User: The target is a Sordariomycetes coenzyme Q-binding protein with a COQ10 START domain: MSTARALRPTRKLLPSTYHQTSILHPRRSFLTLPDASKPQVLTAARRLPYHHERLYDLIADVDSYVRFLPYCKVSRVTQWTSQPDTNGRRWPTQADLTAGWGGFEETYTSRLFCVPHLGVVEAISGDARTEIPASELQKQGLSDPGPGSSSSSSSSSSSSSSGRDRGVFKSLVTRWTVSPAEDATRSDRFQHDWSDVRLSIKFQFDNPLYMALSSAVGDKVAPVMVEAFVKQAEQILRDARKDAVNVR

The starting minibinder has 66 residues: GEEEMREFLRETWLRSYEALREFARRAREAGDEELERAAREFLRDLNAVEPEGAGPLLAPLLRLMV

Modelled complex:
């Protein structure tokens, strides 16, 4: 006994398959490509057994970056606050940093915002603006003149010429934050000074190829920089502690 | 030191190659011939150098670490 299946209506063989190809053209516009107009943010953090003011001083010592940042070949503070703060200190406001490997080197200029009572050291390149409140900047004798301004606002010496000679960056903001670790446990008589060190890197390239390439290093950038700082801090702050113990 | 830098550059070179291949594929699917061509030219330039010589091509990525 064979079962003959009734023929189905033939409406399924039809145009819907052919029309899907046409529909795909309008929908695969620019939405399938990386959007270079949107910034990316990379972050890393470590908790360290050192006082937050000591860690802050190491991060604000931008001249030392050549000693611990793995691809920094030169670091030089080029400008300082014009007046000391209430503690008699001056802070860096501009630095030149050279990245390199092998025979290739390239130097970049960064504007620096050091706000010690917030635990913030921020370096800005390109047309980004600081997110530090203006009232806090004014307390430190700082200002943010905005993108395209050098140290002089009248460098309108057709500053139209200044932007295209640099790299492909539209903006780059590197922000270190150091704060006391408020939830650290103190269970013995020996003092434990614990601090949280956080790094955030917000960046945007003009060139969409480099935005796509950022994934090649994205998961490593902030962690590598924080670990490099941790090693430097351990060497400097442990050795200073040993020296203090040996002094009578 | 220099050996750690060479290893980083080699890994960055490999990951950059993969990212650009994917980007070129997506540019082709989007019908963006100019962007696909730019990506394929970059792939050619990357493939023409040893990883240690990729510095000029990859410098913007290293800037993130300074």
């Amino acid at each position: 006994m064979s079962t003959a299946r009734a023929l189905r209506p033939t409406r399924k063989l039809l145009p819907s398959t052919y029309h899907q190809t046409s529909i795909l053209h309008p929908r695969r516009s620019f939405l399938t490509l990386p959007d270079a107009s949107k910034p990316q943010v990379l972050t890393a953090a470590r908790r360290l057994p050192y006082h937050h003011e000591r860690l802050y001083d190491l991060i604000a010592d931008v001249d030392s970056y050549v000693r611990f940042l793995p691809y920094c070949k030169v670091s030089r503070v080029t400008q300082w606050t014009s007046q000391p703060d209430t503690n008699g200190r001056r802070w860096p406001t501009q630095a030149d940093l050279t990245a390199g490997w092998g025979g290739f080197e390239e130097t970049y200029t960064s504007r620096l915002f050091c706000v010690p009572h917030l635990g913030v050291v921020e370096a800005i390149s390109g047309d980004a603006r600081t997110e530090i409140p203006a009232s806090e900047l004014q307390k430190q004798g700082l200002s943010d003149p905005g993108p395209g301004s050098s140290s002089s606002s009248s460098s309108s010496s057709s500053s139209s010429s200044s932007g295209r000679d640099r790299g492909v960056f539209k903006s780059l903001v590197t922000r270190w934050t150091v704060s006391p670790a408020e939830d650290a446990t103190r269970s013995d008589r020996f003092q434990h000074d614990w601090s949280d060190v956080r790094l955030s890197i917000k960046f945007q390239f003009d060139n969409p190829l480099y935005m796509a390439l950022s994934s090649a290093v994205g998961d490593k950038v902030a962690p590598v920089m924080v670990e490099a700082f941790v090693k430097q801090a351990e060497q400097i702050l442990r050795d200073a502690r040993k020296d203090a113990v040996n002094v009578r | 030191g220099e050996e750690e830098m060479r290893e980083f550059l080699r890994e960055t070179w490999l990951r950059s190659y993969e990212a650009l291949r994917e980007f070129a594929r997506r540019a082709r699917e989007a019908g963006d011939e100019e962007l696909e061509r730019a990506a394929r030219e970059f792939l050619r330039d990357l493939n023409a150098v040893e990883p240690e010589g990729a510095g000029p091509l990859l410098a913007p990525l290293l800037r993130l670490m300074v």

Where do they meet?

Advisor: The binder's three helices cover a largely nonpolar site, including the target's helical stretch from Pro208 to Met225, strand residues such as Trp101 and Phe104, and the loop around Tyr71. All structures and outcomes here are computed predictions, untested by experiment. Substitutions are always in the binder, and three-letter names mean target residues unless marked otherwise.

User: What does arginine 15 to asparagine do in the first round?

Advisor: In helix 1, the arginine contacts Ala216 and pairs with Asp219, close to the like-charged Lys220. Predicted stability is about unchanged, so the start remains the running best. Asparagine only grazes the target; losing a repulsion may offset losing the salt bridge.

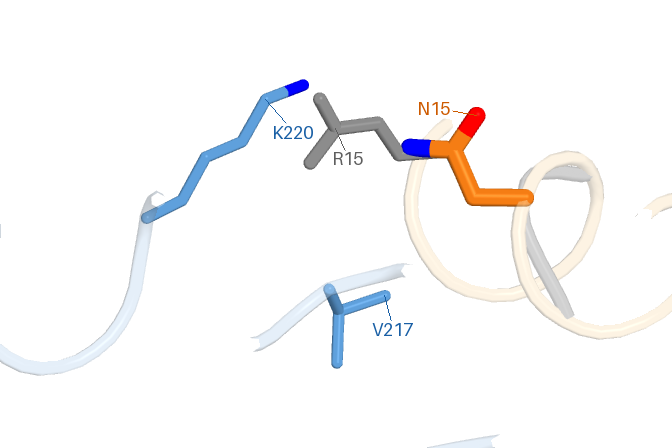
Arginine 15 to asparagine near Val217 and Lys220, with the old side chain gray, the new one orange and target residues blue. Throughout, dashed lines are the polar contacts of just the one model drawn; only those that persist from model to model count as bonds in the text.

User: And phenylalanine 42 to isoleucine?

Advisor: This helix 2 ring rests against Leu209, Tyr210 and Leu213. The substitution is predicted to destabilize the complex greatly and is dropped. Isoleucine just brushes Leu209, probably too short to span this nonpolar patch.

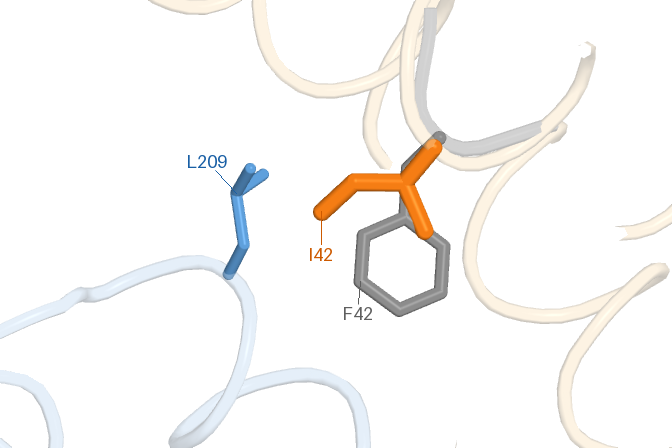
Phenylalanine 42 to isoleucine, beside Leu209.

User: What about arginine 63 to tyrosine?

Advisor: From helix 3, the arginine lies against Tyr108, Phe169 and Leu172 and hydrogen bonds to Ser125. Tyrosine is predicted to destabilize the complex and is not kept. It finds Ala99, Glu106 and Val168 but loses Leu172 and Ser125, suggesting that a rigid ring cannot match arginine's flexible, polar reach.

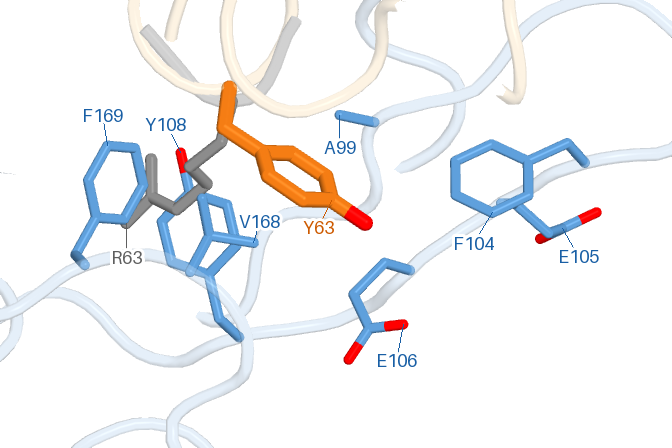
Arginine 63 to tyrosine, among Ala99, Glu106, Tyr108, Val168 and Phe169.

User: Alanine 59 to glycine?

Advisor: The alanine, in helix 3, touches Phe104. Removing its methyl group is predicted to stabilize the complex, giving a new running best. Glycine hardly reaches Phe104, while binder Met5 gains a backbone hydrogen bond to Tyr71. The binder may settle differently, but the local contacts do not explain the gain.

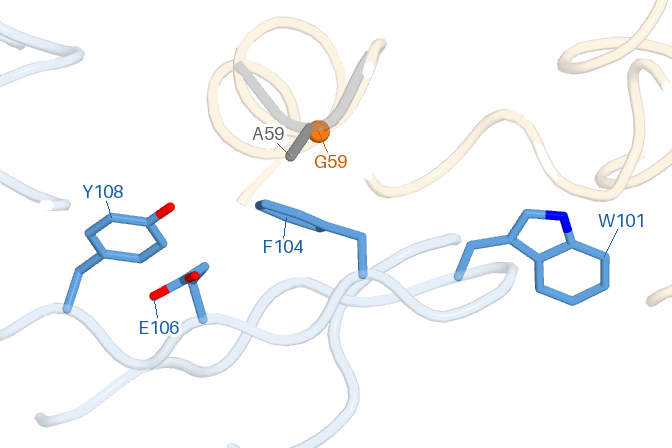
Alanine 59 to glycine, near Trp101, Phe104, Glu106 and Tyr108.

User: How does phenylalanine 23 to lysine fare?

Advisor: This helix 1 ring meets Leu33, Pro34, Leu209 and Ala212. Lysine is predicted to destabilize the complex and is discarded. It retains only Ala212, and its charge probably suits these nonpolar surroundings poorly.

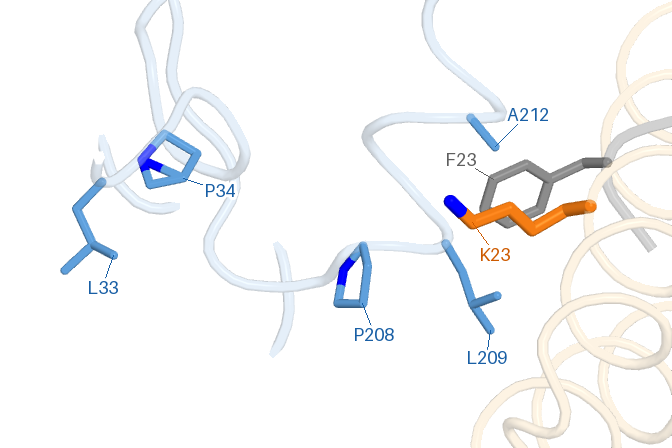
Phenylalanine 23 to lysine, near Leu33, Pro34, Leu209 and Ala212.

User: And phenylalanine 42 to methionine?

Advisor: The ring still covers Leu209, Tyr210 and Leu213. Replacing it is predicted to destabilize the complex, so it stays. Methionine reaches the first two but misses Leu213, likely lacking the ring's breadth.

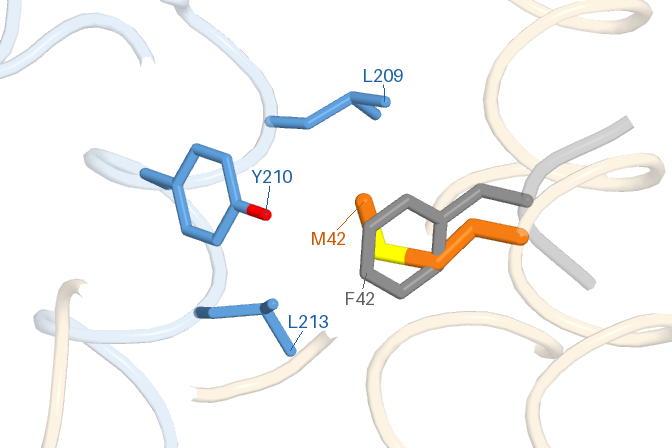
Phenylalanine 42 to methionine, with Leu209, Tyr210 and Leu213.

User: Phenylalanine 23 to tyrosine?

Advisor: The original partners are again Leu33, Pro34, Leu209 and Ala212. No clear stability change is predicted, and the running best stands. Tyrosine keeps all of them, presumably because the ring is preserved.

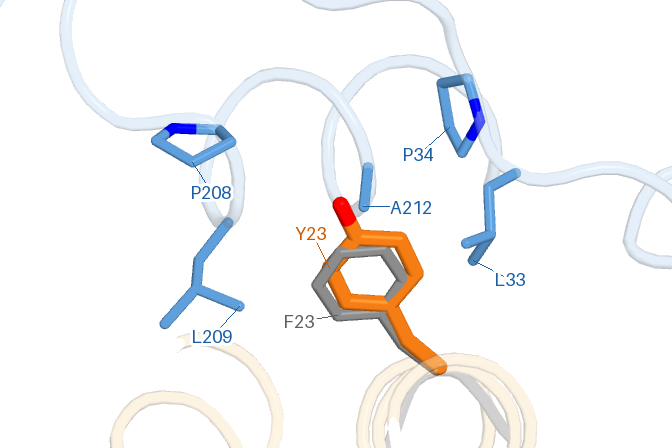
Phenylalanine 23 to tyrosine, with Leu33, Pro34, Leu209 and Ala212.

User: What about phenylalanine 8 to isoleucine together with valine 66 to glutamine?

Advisor: The helix 1 phenylalanine contacts Tyr71, Lys220 and Val224; the terminal valine contacts Tyr71, Cys72 and Ala99. The pair is predicted to destabilize the complex severely and is dropped. The binder shifts, with isoleucine keeping only Tyr71 and glutamine meeting Leu97. Lost nonpolar packing is a plausible cause, though neither substitution can be singled out.

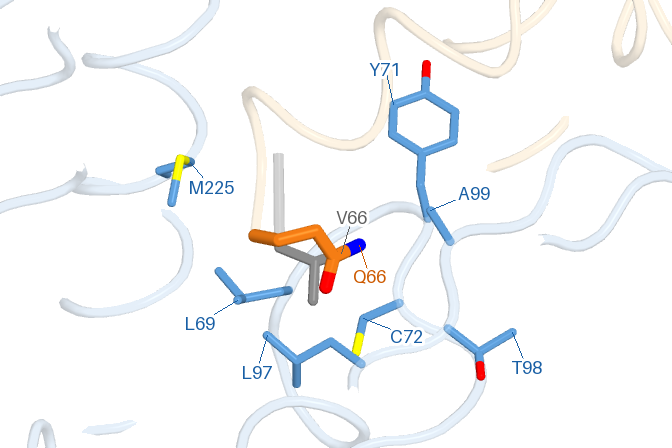
Valine 66 to glutamine, near Tyr71, Cys72, Leu97 and Ala99.

User: Arginine 26 to glutamate, with methionine 65 to alanine?

Advisor: The helix 1 arginine skims Leu31, Thr32 and Leu33, while the helix 3 methionine nestles among Tyr71, Val221, Val224 and Met225. Together the substitutions are predicted to destabilize the complex, and neither is kept. Glutamate touches Thr32 and alanine retains only Met225. An underfilled pocket may be responsible, but this round cannot separate the two effects.

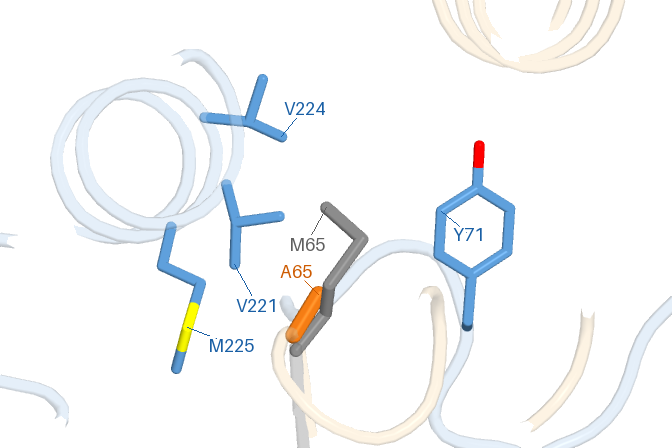
Methionine 65 to alanine, among Tyr71, Val221, Val224 and Met225.

User: Leucine 35 to tryptophan, plus glycine 59 to tyrosine?

Advisor: The helix 2 leucine lightly touches Leu33, Pro208 and Leu209, and the glycine grazes Phe104. Predicted stability stays level, leaving the running best in place. Tryptophan presses against the leucine's neighbors and Ile23, while tyrosine meets Phe104, Glu106 and Val168. The added contact brings no evident net benefit.

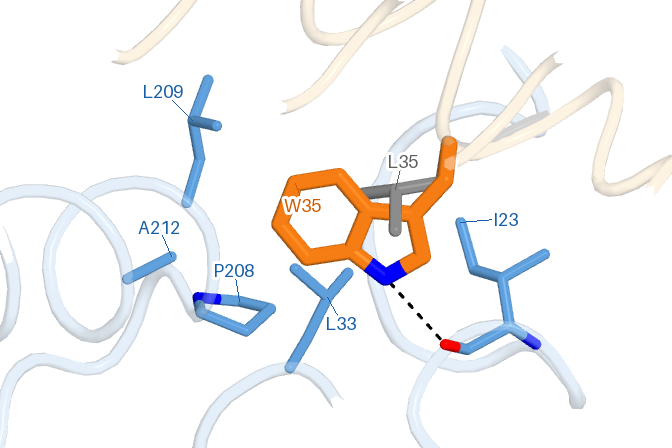
Leucine 35 to tryptophan, near Ile23, Leu33, Pro208 and Leu209.

User: What does tyrosine 17 to lysine do?

Advisor: This helix 1 tyrosine has no consistent target contact. The substitution is predicted to stabilize the complex and joins the running best. Lysine has no lasting partner either, though elsewhere binder Thr12 gains Val217 and binder Leu64 gains Val221. The effect is presumably indirect.

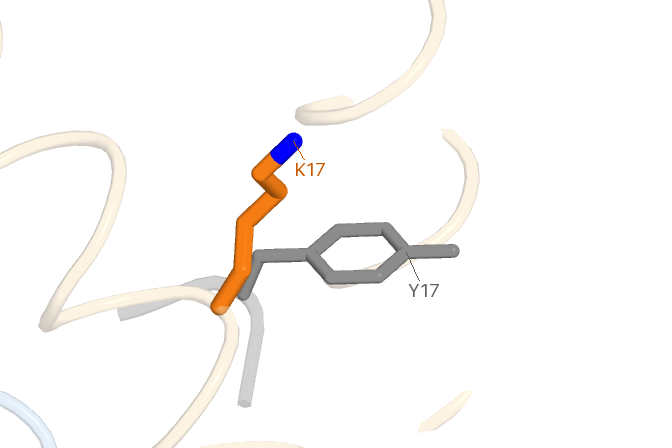
Tyrosine 17 to lysine, with no target residue close enough to draw.

User: Aspartate 32 to histidine, with glycine 55 to leucine?

Advisor: The loop aspartate lacks a regular target partner, and the helix 3 glycine brushes Trp101 and Phe104. The complex is predicted to be about as stable, so neither carries forward. Histidine hydrogen bonds to Ser29 and leucine leans on both rings, but binder Met5 loses its hydrogen bond to Tyr71, perhaps cancelling the gains.

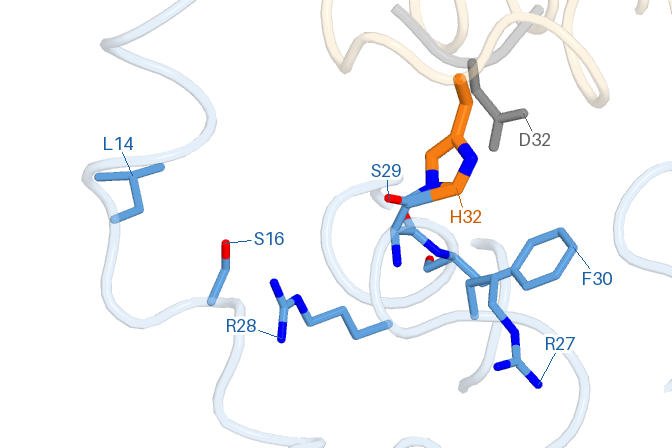
Aspartate 32 to histidine, near Arg28, Ser29 and Phe30.

User: And leucine 20 to valine, with alanine 38 to valine?

Advisor: The helix 1 leucine contacts Leu213; the helix 2 alanine scarcely reaches Leu209. The prediction is essentially neutral, and the running best holds. As the binder shifts, its Val20 meets Leu209 and Leu213 while its Val38 stays marginal. Preserved nonpolar character may explain the tolerance.

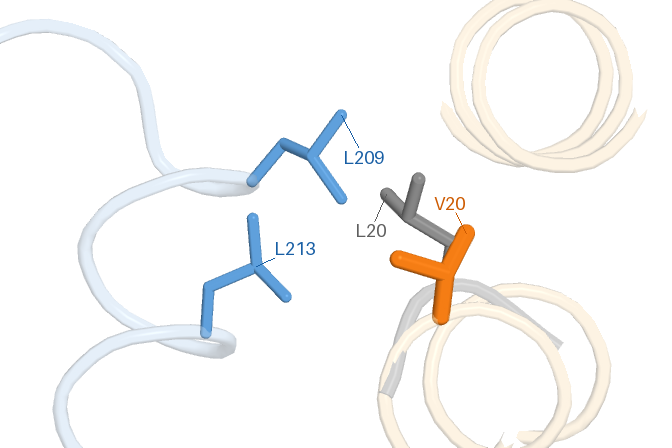
Leucine 20 to valine, beside Leu209 and Leu213.

User: Leucine 9 to methionine, with alanine 27 to glutamate?

Advisor: Both are in helix 1, the leucine against Tyr71 and Trp101, the alanine just reaching Leu33. This pair is predicted to stabilize the complex, and both enter the running best. Methionine keeps both aromatic partners, and glutamate has no persistent target contact. A more pliable fit or a more polar surface could help, but neither is isolated.

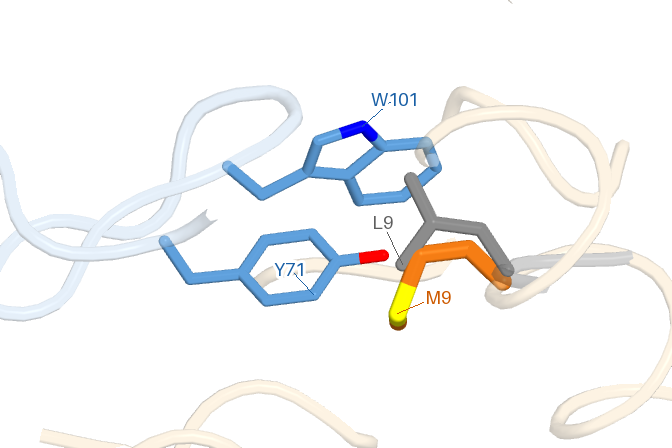
Leucine 9 to methionine, with Tyr71 and Trp101.

User: How about arginine 26 to leucine?

Advisor: The arginine now rests on Leu33. Predicted stability hardly moves, so it stays. Leucine only skims Leu33, suggesting that this contact matters little.

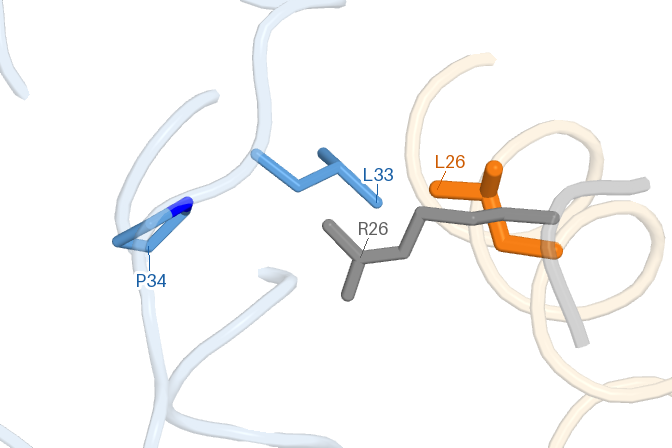
Arginine 26 to leucine, near Leu33 and Pro34.

User: Phenylalanine 23 to isoleucine?

Advisor: The ring now contacts Leu33, Pro208, Leu209 and Ala212. The substitution is predicted to leave stability much the same and is not adopted. The binder shifts and isoleucine retains only Ala212, as lysine did, which suggests that lysine's penalty comes mainly from charge.

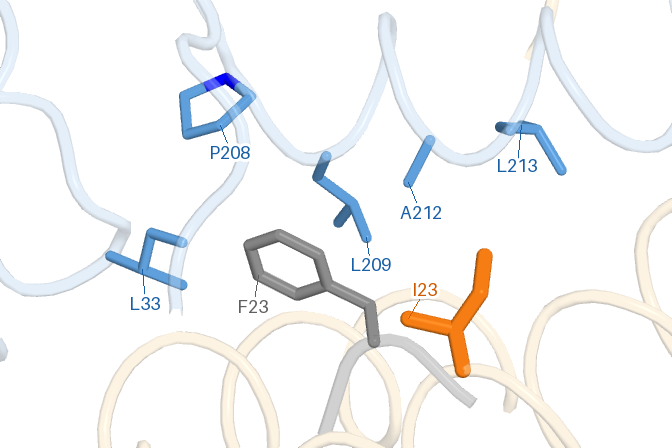
Phenylalanine 23 to isoleucine, near Leu33, Pro208, Leu209 and Ala212.

User: And methionine 65 to alanine alone?

Advisor: The methionine sits among Tyr71, Val221, Val224 and Met225. Shortening it is predicted to destabilize the complex, so it is retained. Alanine makes only glancing contacts, probably leaving a cavity, which could also account for the earlier paired result.

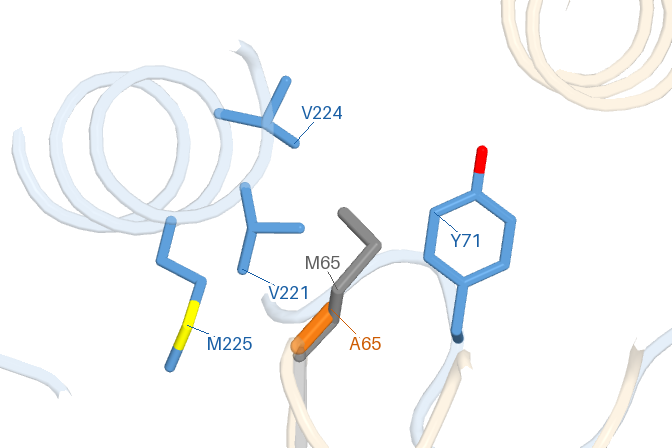
Methionine 65 to alanine, with Tyr71, Val221, Val224 and Met225.

User: Which design is best overall?

Advisor: It carries alanine 59 to glycine, tyrosine 17 to lysine, leucine 9 to methionine and alanine 27 to glutamate, which together are predicted to stabilize the complex greatly relative to the start: GEEEMREFMRETWLRSKEALREFARREREAGDEELERAAREFLRDLNAVEPEGAGPLLGPLLRLMV

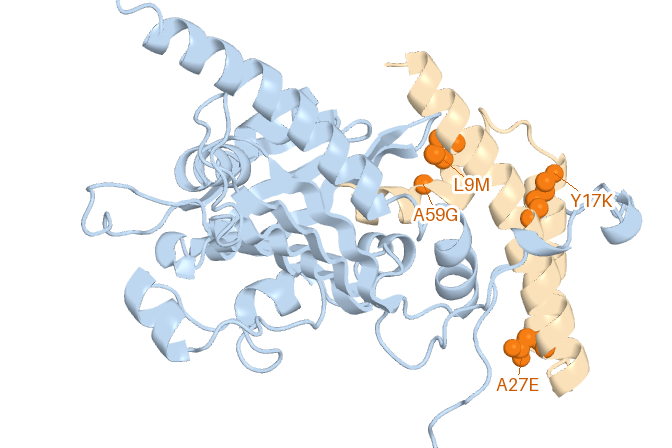
The final complex, with the target pale blue, the binder pale orange and side chains that differ from the start as orange spheres.

User: What does this target want from a binder?

Advisor: The predictions favor a broad aromatic ring at binder position 42 against Tyr210 and Leu213, a long nonpolar side chain at 65 between Tyr71 and the Val221 helix, and arginine at 63 beside Tyr108 and Phe169. They also favor keeping binder Phe8 and Val66, although these are only changed together.

Binder position 23 accepts phenylalanine, tyrosine or isoleucine. Glycine at 59, lysine at 17, and methionine at 9 paired with glutamate at 27 are favored for reasons the contacts leave unclear. The predictions argue against shrinking the side chains at 42 and 65, putting tyrosine at 63 or placing a positive charge at 23, and show no clear reward for extra bulk around the edge of the site.